The target is a YCII-related domain-containing protein from Solirubrobacterales.

Target sequence: MPSFLFSFRAPRDYAPTADTRADWNGFFQGLSPHLEDIGNPIFSRQSVGETGGATVLGGYTLINAGSLEEARELAAGCPLVTRGGGVEIGEITPLSEMPGATRAGSQTTTA

Starting binder: QTFLELLKNDPDLEALRKRFKKMFKQFEEMMKKAREKNGGDDDPEAAEAIAWLYMWMMAFFQQLVKAAKEELKKQQ

Structure prediction before any mutation:
């Protein structure tokens, strides 16, 4: 089953409130059947190069879904979406599934 | 086995518990650093981190609770 990165992007001034905590609980509850790795919040951040704009990296989650469309539907419930932030979604391509993975300088390549 | 005993000790939940402990350790280090920087108690950056950590911890607890309930169903 495909894996997806949810990269949570929060506005610089965003802080969860009592009103949004229930929404976050419901969001993670909806993700629970799809969780590959619940991930971690990210509190210490720096950037090199062009990495952001109005939002900062707030955390990540790894999920399994049948398609990118399904992953987008799951992400749409994230409270950040209506608060000036959102979820950046990437489908993960493991190196072991890429063309030439066995020759990627791992086993049979002599140097 | 009780629900609480499964939540604490179920070997299938060990990875989640270890991840939870690491997150708390990182959080404690962040809070200590924030107190040292301001020399005081009231640090807006620490308050933001507490709010985010709470939400991630609730997500971990939801996963643990769901897995423990499934395990209890197997014992019935």
């Amino acid at each position: 089953m495909p894996s997806f990165l949810f990269s949570f992007r929060a506005p610089r001034d965003y802080a969860p409130t009592a009103d949004t905590r229930a929404d976050w609980n419901g969001f993670f509850q909806g993700l629970s059947p799809h969780l590959e790795d619940i991930g971690n919040p990210i509190f210490s951040r720096q950037s090199v190069g062009e990495t952001g704009g109005a939002t900062v990296l707030g955390g990540y989650t790894l999920i399994n879904a049948g398609s990118l469309e399904e992953a987008r539907e799951l992400a749409a419930g994230c409270p950040l979406v209506t608060r000036g932030g959102g979820v950046e979604i990437g489908e993960i391509t493991p190196l072991s599934e890429m063309p030439g993975a066995t020759r990627a300088g791992s086993q049979t390549t002599t140097a | 086995q009780t629900f609480l005993e499964l939540l604490k000790n179920d070997p299938d939940l060990e990875a989640l518990r270890k991840r939870f402990k690491k997150m708390f350790k990182q959080f404690e280090e962040m809070m200590k650093k924030a107190r040292e920087k301001n020399g005081g108690d009231d640090d807006p950056e620490a308050a933001e981190a507490i709010a985010w950590l709470y939400m991630w911890m609730m997500a971990f607890f939801q996963q643990l609770v769901k897995a423990a309930k499934e395990e209890l169903k197997k014992q019935q």

Every structure and binding outcome here comes from a computed prediction, and none has been measured.

The first candidate makes the substitutions R19Q and F60K. The binder's R19 forms a salt bridge with target D37 and a hydrogen bond to the backbone of G39, while F60 rests against target I38. How does it compare on predicted binding with the current lead, our starting design?

Far behind, with no reliable placement on the target. Glutamine gives up the charge that pairs with D37, and lysine brings a charge to a hydrophobic contact, so either could be responsible.

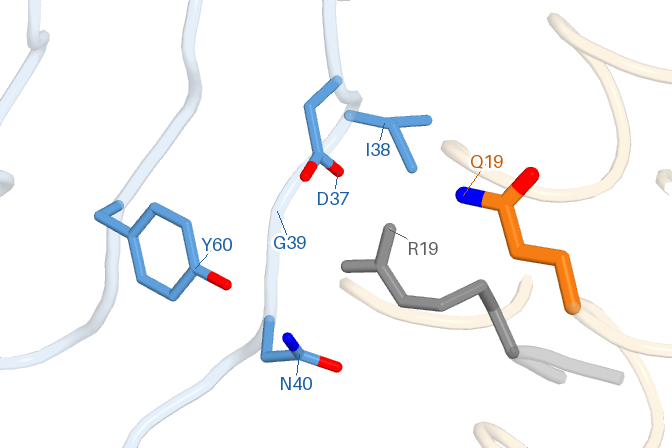
R19Q overlaid on the earlier pose near target D37, I38 and G39, with the old side chain gray, the new one orange and target residues blue. Throughout, dashed lines are the polar contacts of just the one model drawn; the discussion ignores those that don't recur across predictions.

Next come E48D and A51R. The binder's E48 only grazes target R12, Y14 and A15, and A51 sits against target P16. Is this a predicted upgrade?

No, it's a downgrade, and the binder's position becomes uncertain. A long, charged arginine may not fit where alanine meets proline, though the shorter acid at 48 could also contribute.

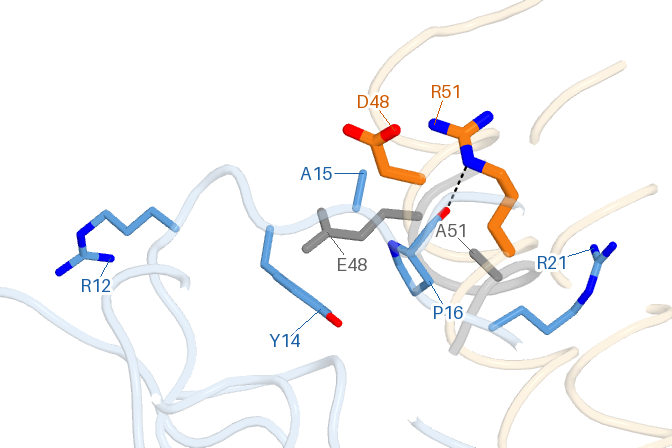
A51R and E48D near target R12, Y14, A15 and P16.

Consider A49E with Y54L. The binder's A49 touches target F43, and Y54 lies against target R21. Should we expect binding to get worse or better?

Most likely neither. E49 still touches F43, while L54 has no lasting contact and binder M23 loses target P41. These positions seem to allow some change, but the current lead stays.

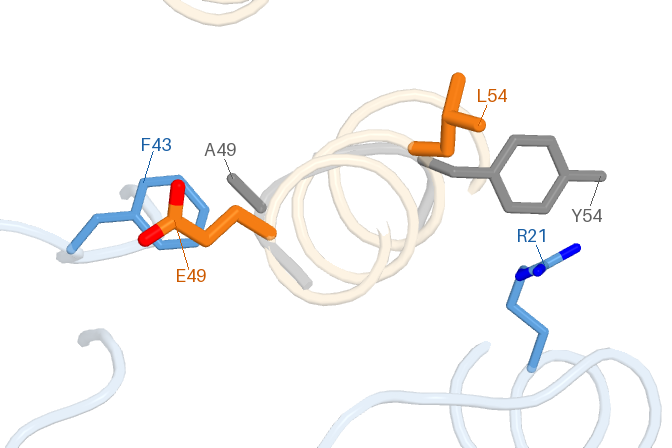
A49E and Y54L with target R21 and F43.

Now take M55A and K66Y. The binder's M55 contacts target P16 and W24, and K66 hydrogen-bonds to target S32. Is this candidate predicted to be a stronger binder?

Yes, much stronger, and it becomes the current lead. A55 keeps the W24 contact, and Y66 lies against target S32 and P33. Binder F27, I50 and A51 gain contacts with target F43, P16 and Y14 respectively, although binder W56 loses target F28. A smaller residue at 55 may let the helix settle closer, while tyrosine offers proline a flat surface. We cannot divide the credit between them.

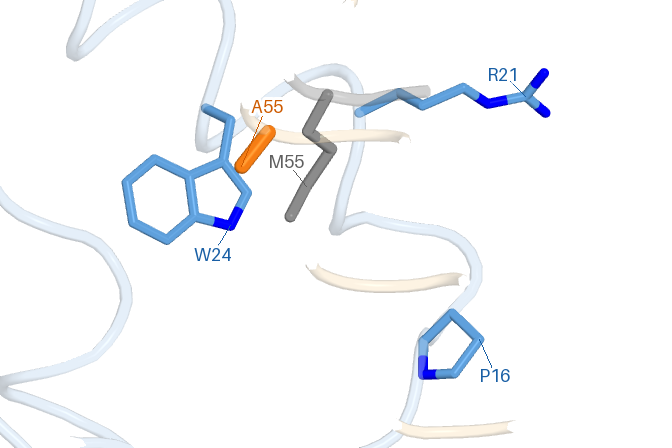
M55A beside target P16, R21 and W24.

With A55 and Y66 in place, Y54 touches target P16, T20 and R21. The binder's W56 contacts target F8, G39, N40, P41 and G59, and hydrogen-bonds to the backbone of I38. If the binder carried Y54D and W56F, would predicted binding strengthen?

No, it would weaken sharply, leaving no dependable bound arrangement. Phenylalanine is smaller than tryptophan and lacks its hydrogen-bonding ring NH. Since leucine was tolerated at 54 earlier, W56F is the likelier cause, though aspartate's charge may also hurt.

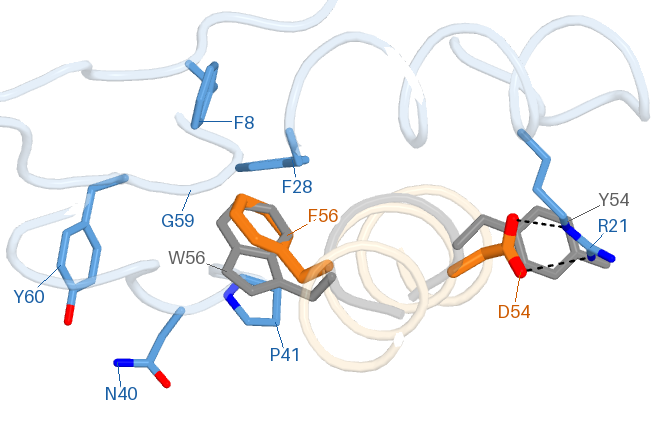
W56F and Y54D among target F8, R21, N40, P41 and G59.

In the current lead, F60 just brushes target I38, and F61 is at the fringe of target N25. How does a candidate with F60L and F61Y stack up in the predictions?

Well behind. L60 does contact I38 and binder W56 regains target F28, but Y61 makes no stable contact. Binder F27 and I50 lose target F43 and P16, and binder E48 loses a salt bridge with target R45. Perhaps the phenylalanines support the binder's own fold, so that replacing them disturbs distant contacts.

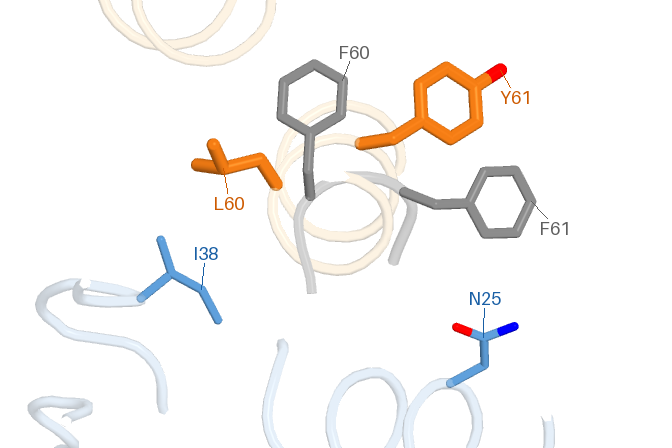
F60L and F61Y with target N25 and I38.

The binder's A49 meets target F43, while Q63 hydrogen-bonds to the backbone of target S32 and leans on L35. Do A49G and Q63N add up to a predicted upgrade?

No, they are a large downgrade, and no convincing complex emerges. Glycine removes the side chain facing F43 and tends to loosen helices, while asparagine may be too short to reach S32.

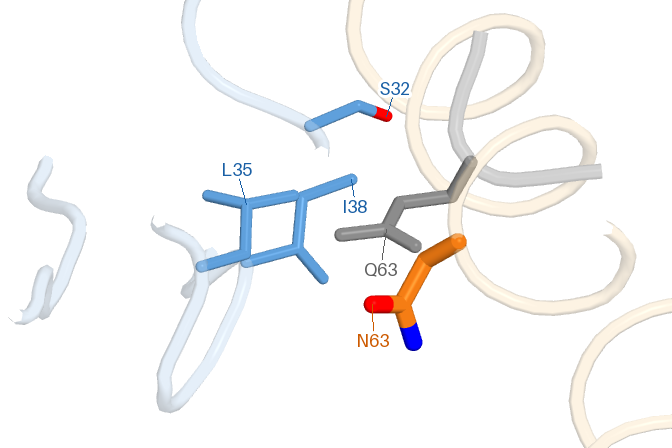
Q63N near target S32, L35 and I38.

Turn to F27M and F61L. The binder's F27 rests on target F43, and F61 hardly reaches target N25. Which way is binding expected to move?

Toward worse, most likely. Neither new residue holds a contact. Binder E48 trades its salt bridge with target R45 for contacts with D13 and A15. Binder W52 gains target P16, but I50 loses it, and A51 loses target Y14. Removing these aromatic rings may shift how the helices sit.

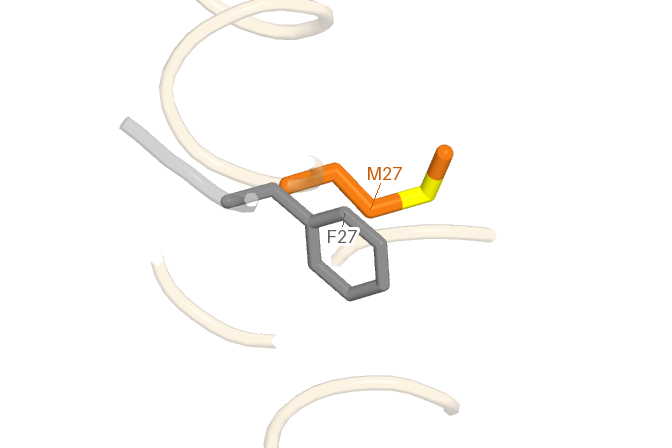
F27M, with the previous binder overlaid on the new pose and no target residue near enough to draw.

The binder's E48 touches target Y14 as well as pairing with R45, and Y66 covers target S32 and P33. Do E48D and Y66L make a stronger binder in the model?

No, a far weaker one, whose placement is unresolved. Aspartate keeps the charge but may lack the reach to R45, and leucine cannot offer P33 an aromatic face. Either loss could matter.

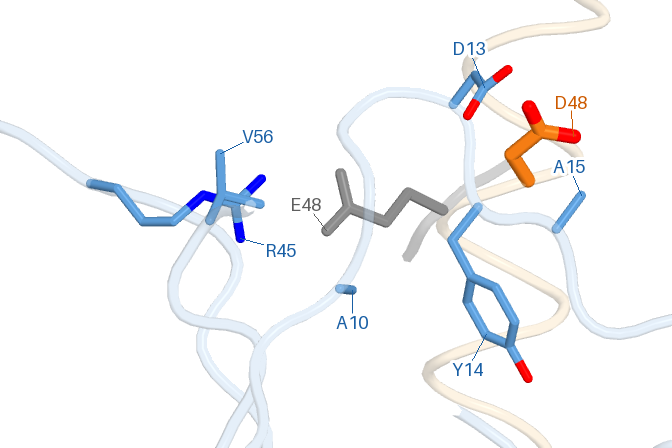
E48D near target Y14, A15 and R45.

The binder's R19 pairs with target D37, lies along I38 and G39, and hydrogen-bonds to the G39 backbone. Binder M30 touches target F43. With R19I and M30F, would modelled binding get stronger?

No, it would weaken instead. Neither replacement stays in touch with the target, and binder F27 also loses F43. Binder A47 and L53 gain target A15 and F43, and W56 gains a hydrogen bond to the target's G39 backbone. These apparently do not compensate, perhaps because isoleucine cannot replace arginine's polar bonds.

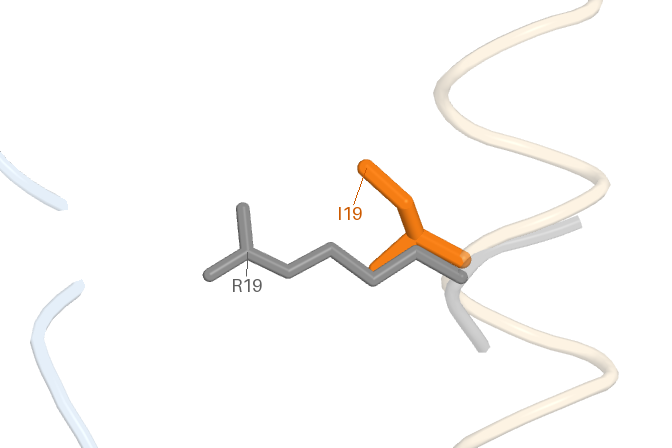
R19I, with the previous binder overlaid on the new pose and no target residue within drawing range.

The binder's I50 sits against target P16, and Q63 engages target S32 and L35. Where do I50R and Q63Y leave predicted binding relative to the current lead?

Far behind it, without a trustworthy docked structure. Arginine puts a charge into a nonpolar contact, and tyrosine may be too bulky to mimic glutamine's backbone hydrogen bond. Both a shorter and a larger residue at 63 have now fared poorly, though each had a companion substitution.

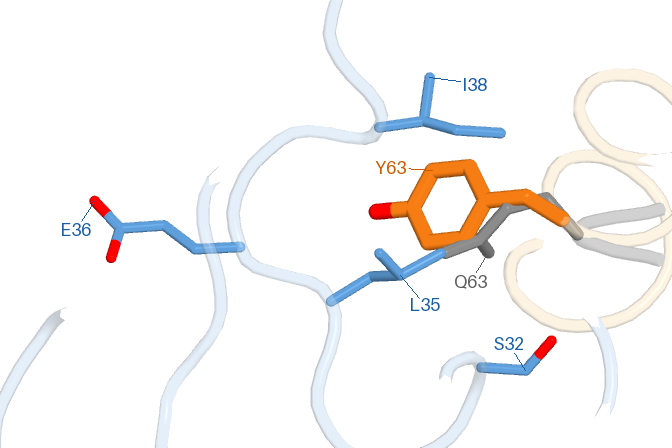
Q63Y beside target S32, L35, E36 and I38.

Another candidate combines R19F, at the binder's link to target D37 and G39, with A47L, where alanine skims target Y14, A15 and P16. Is it an upgrade for predicted binding?

No, it's a steep downgrade. L47 reaches P16, but F19 finds no lasting partner and binder F27 loses target F43. The added hydrophobic contact seems a poor exchange for the salt bridge and hydrogen bond.

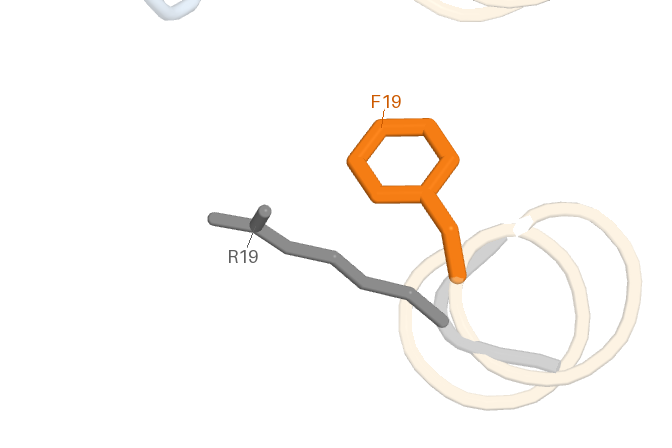
R19F, with the previous binder overlaid on the new pose and no target residue close enough to show.

What about R19A with A55S? The arginine engages target D37, I38 and G39, and the alanine nestles against target W24. Is the forecast for binding better or worse?

Much worse, most likely, and the model cannot place the binder with confidence. Alanine removes the polar bonds at 19, while serine sets a hydroxyl against a largely nonpolar ring. The change at 19 might be sufficient, so we learn little about serine.

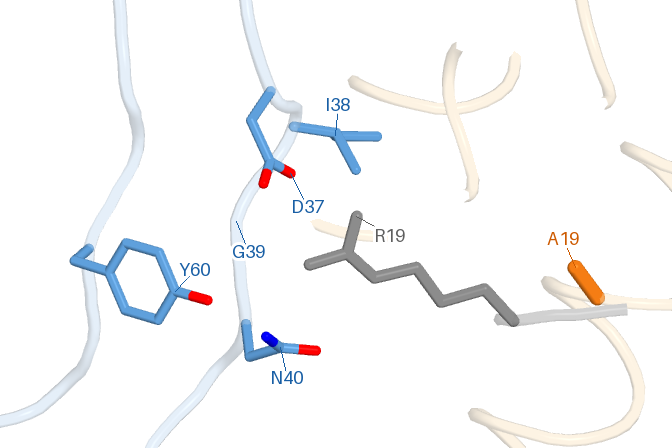
R19A overlaid on the earlier pose near target D37, I38 and G39.

The binder's Y54 spans target P16, T20 and R21, and M58 lies against target R21, W24 and N25. Is a candidate with Y54V and M58F expected to bind more strongly?

No, more weakly. V54 keeps only R21, and F58 keeps R21 and N25 but loses W24, while binder W56 gains target Y60. Flexible methionine may follow this surface better than a rigid ring. Valine covers less than tyrosine, although the earlier tolerance of leucine cautions against blaming position 54 alone.

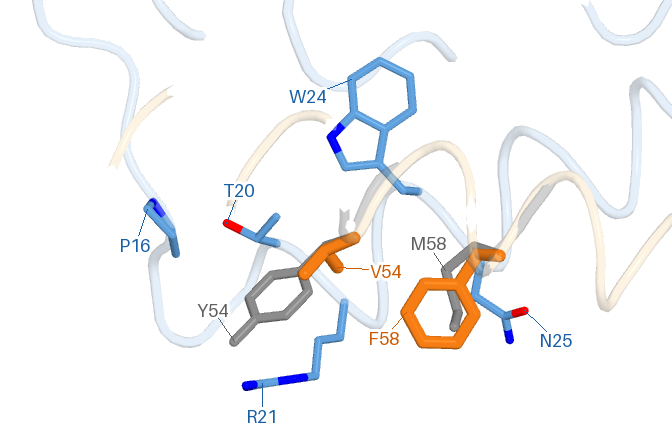
M58F and Y54V with target P16, T20, R21, W24 and N25.

The binder's R19 and E48 form salt bridges with target D37 and R45, respectively. If it carried R19L and E48K, would predicted binding get stronger?

No, it would weaken greatly, and no credible binding mode appears. Leucine cannot pair with D37, and lysine would face the like charge of R45. Losing both charge pairings is a plausible explanation.

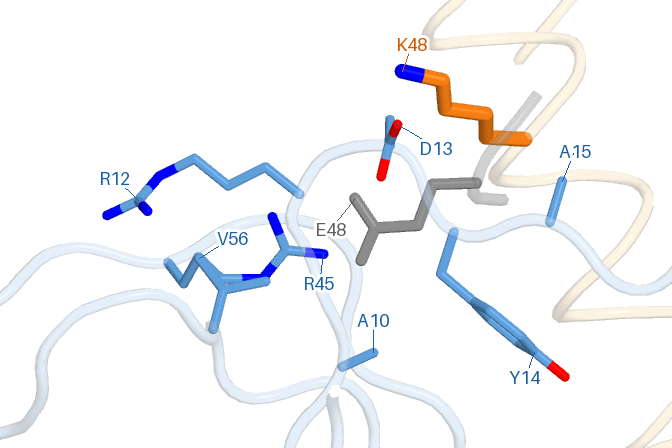
E48K near target D13, Y14 and R45.

Now consider the neighbors A55F and W56N. The binder's A55 faces target W24, and W56 fits among target F8, G39, N40, P41 and G59. How does this candidate fare against the current lead?

Its predicted binding falls far behind, and its position on the target is in doubt. Phenylalanine probably crowds W24, while asparagine would leave much of the tryptophan's space empty.

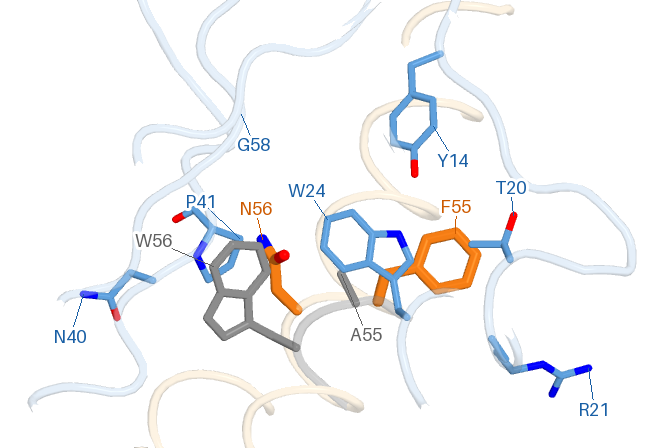
W56N and A55F overlaid on the earlier pose near target W24, N40, P41 and G58.

Pair R19Q, which alters the partner of target D37, with Q62F. The binder's Q62 hydrogen-bonds to target N25 and also touches F28 and Q29. Do the predictions make this an upgrade?

No, a downgrade. Q19 holds no contact. F62 touches N25 and Q29, and its backbone hydrogen-bonds to target S32, but the N25 hydrogen bond and F28 contact disappear. Binder M58 also loses target R21. Every candidate replacing R19 has fallen behind, which suggests that its charge and reach matter and leaves the effect of Q62F unclear.

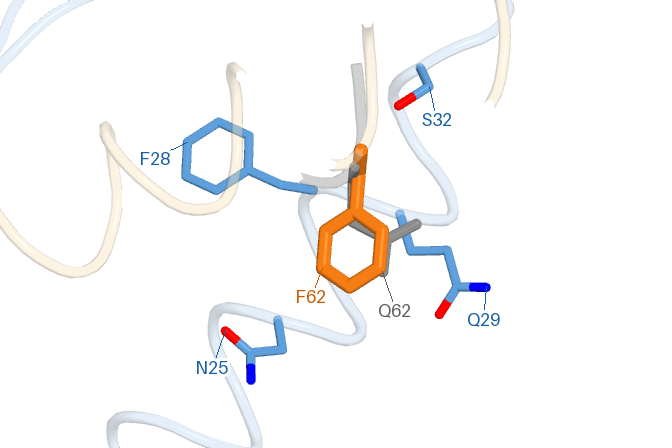
Q62F among target N25, F28, Q29 and S32.

Take D12Y and K22R, both in the binder's second helix, where neither original residue has a sustained contact with the target. Is predicted binding worse or better?

Better, most likely, and this candidate becomes the current lead. Neither Y12 nor R22 holds a target contact either. Elsewhere, binder M23 gains target F43, A47 gains target A15, and W56 adds a hydrogen bond to the target's G39 backbone. The effect may be indirect, but the contacts do not reveal its cause or which substitution is responsible.

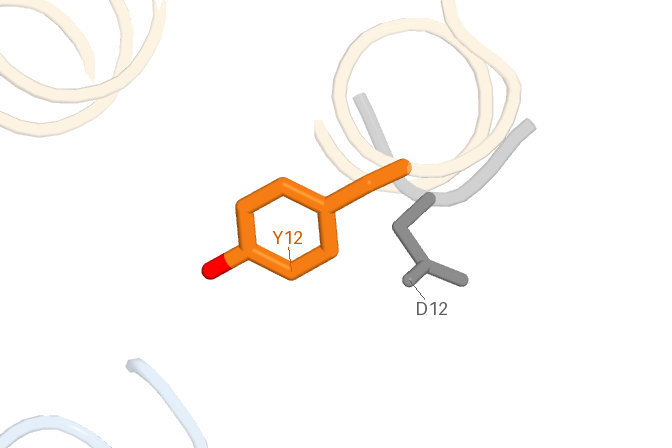
D12Y, with no target residue near enough to draw.

That candidate is the best overall. It carries D12Y, K22R, M55A and K66Y, has a confidently modelled interface, and is predicted to bind far better than the starting design.

Final binder: QTFLELLKNDPYLEALRKRFKRMFKQFEEMMKKAREKNGGDDDPEAAEAIAWLYAWMMAFFQQLVYAAKEELKKQQ

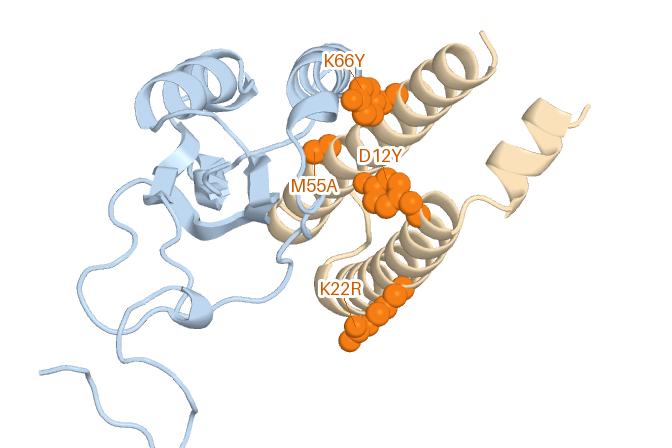
The whole final complex, with the target pale blue, the binder pale orange and the side chains that differ from the start as orange spheres.

So what does this target want? Because the substitutions came in pairs, preferences at single positions remain inferences. The predictions favor a central pair of binder tryptophans: W52 against target F8, Y14, W24 and L80, and W56 against target F8 and P41, with hydrogen bonds to the I38 and G39 backbone. Only W56 was varied. They also favor long, oppositely charged partners for target D37 and R45, supplied by binder R19 and E48.

Around these, the favored binder has small alanines at 51 and 55, facing target P16 and W24, and hydrophobic residues at 23, 27, 30, 50 and 58, covering target F43, P16 and W24. Its glutamines at 62 and 63 hydrogen-bond to target N25 and S32, and its tyrosine at 66 lies over target P33. Y12 and R22 are worth keeping together, as are F60 and F61, despite having little or no direct contact.

The predictions argue against replacing R19, shortening or reversing the charge of E48, shrinking W56, adding bulk at 51 or 55, and trading polar bonds for extra hydrophobic contact.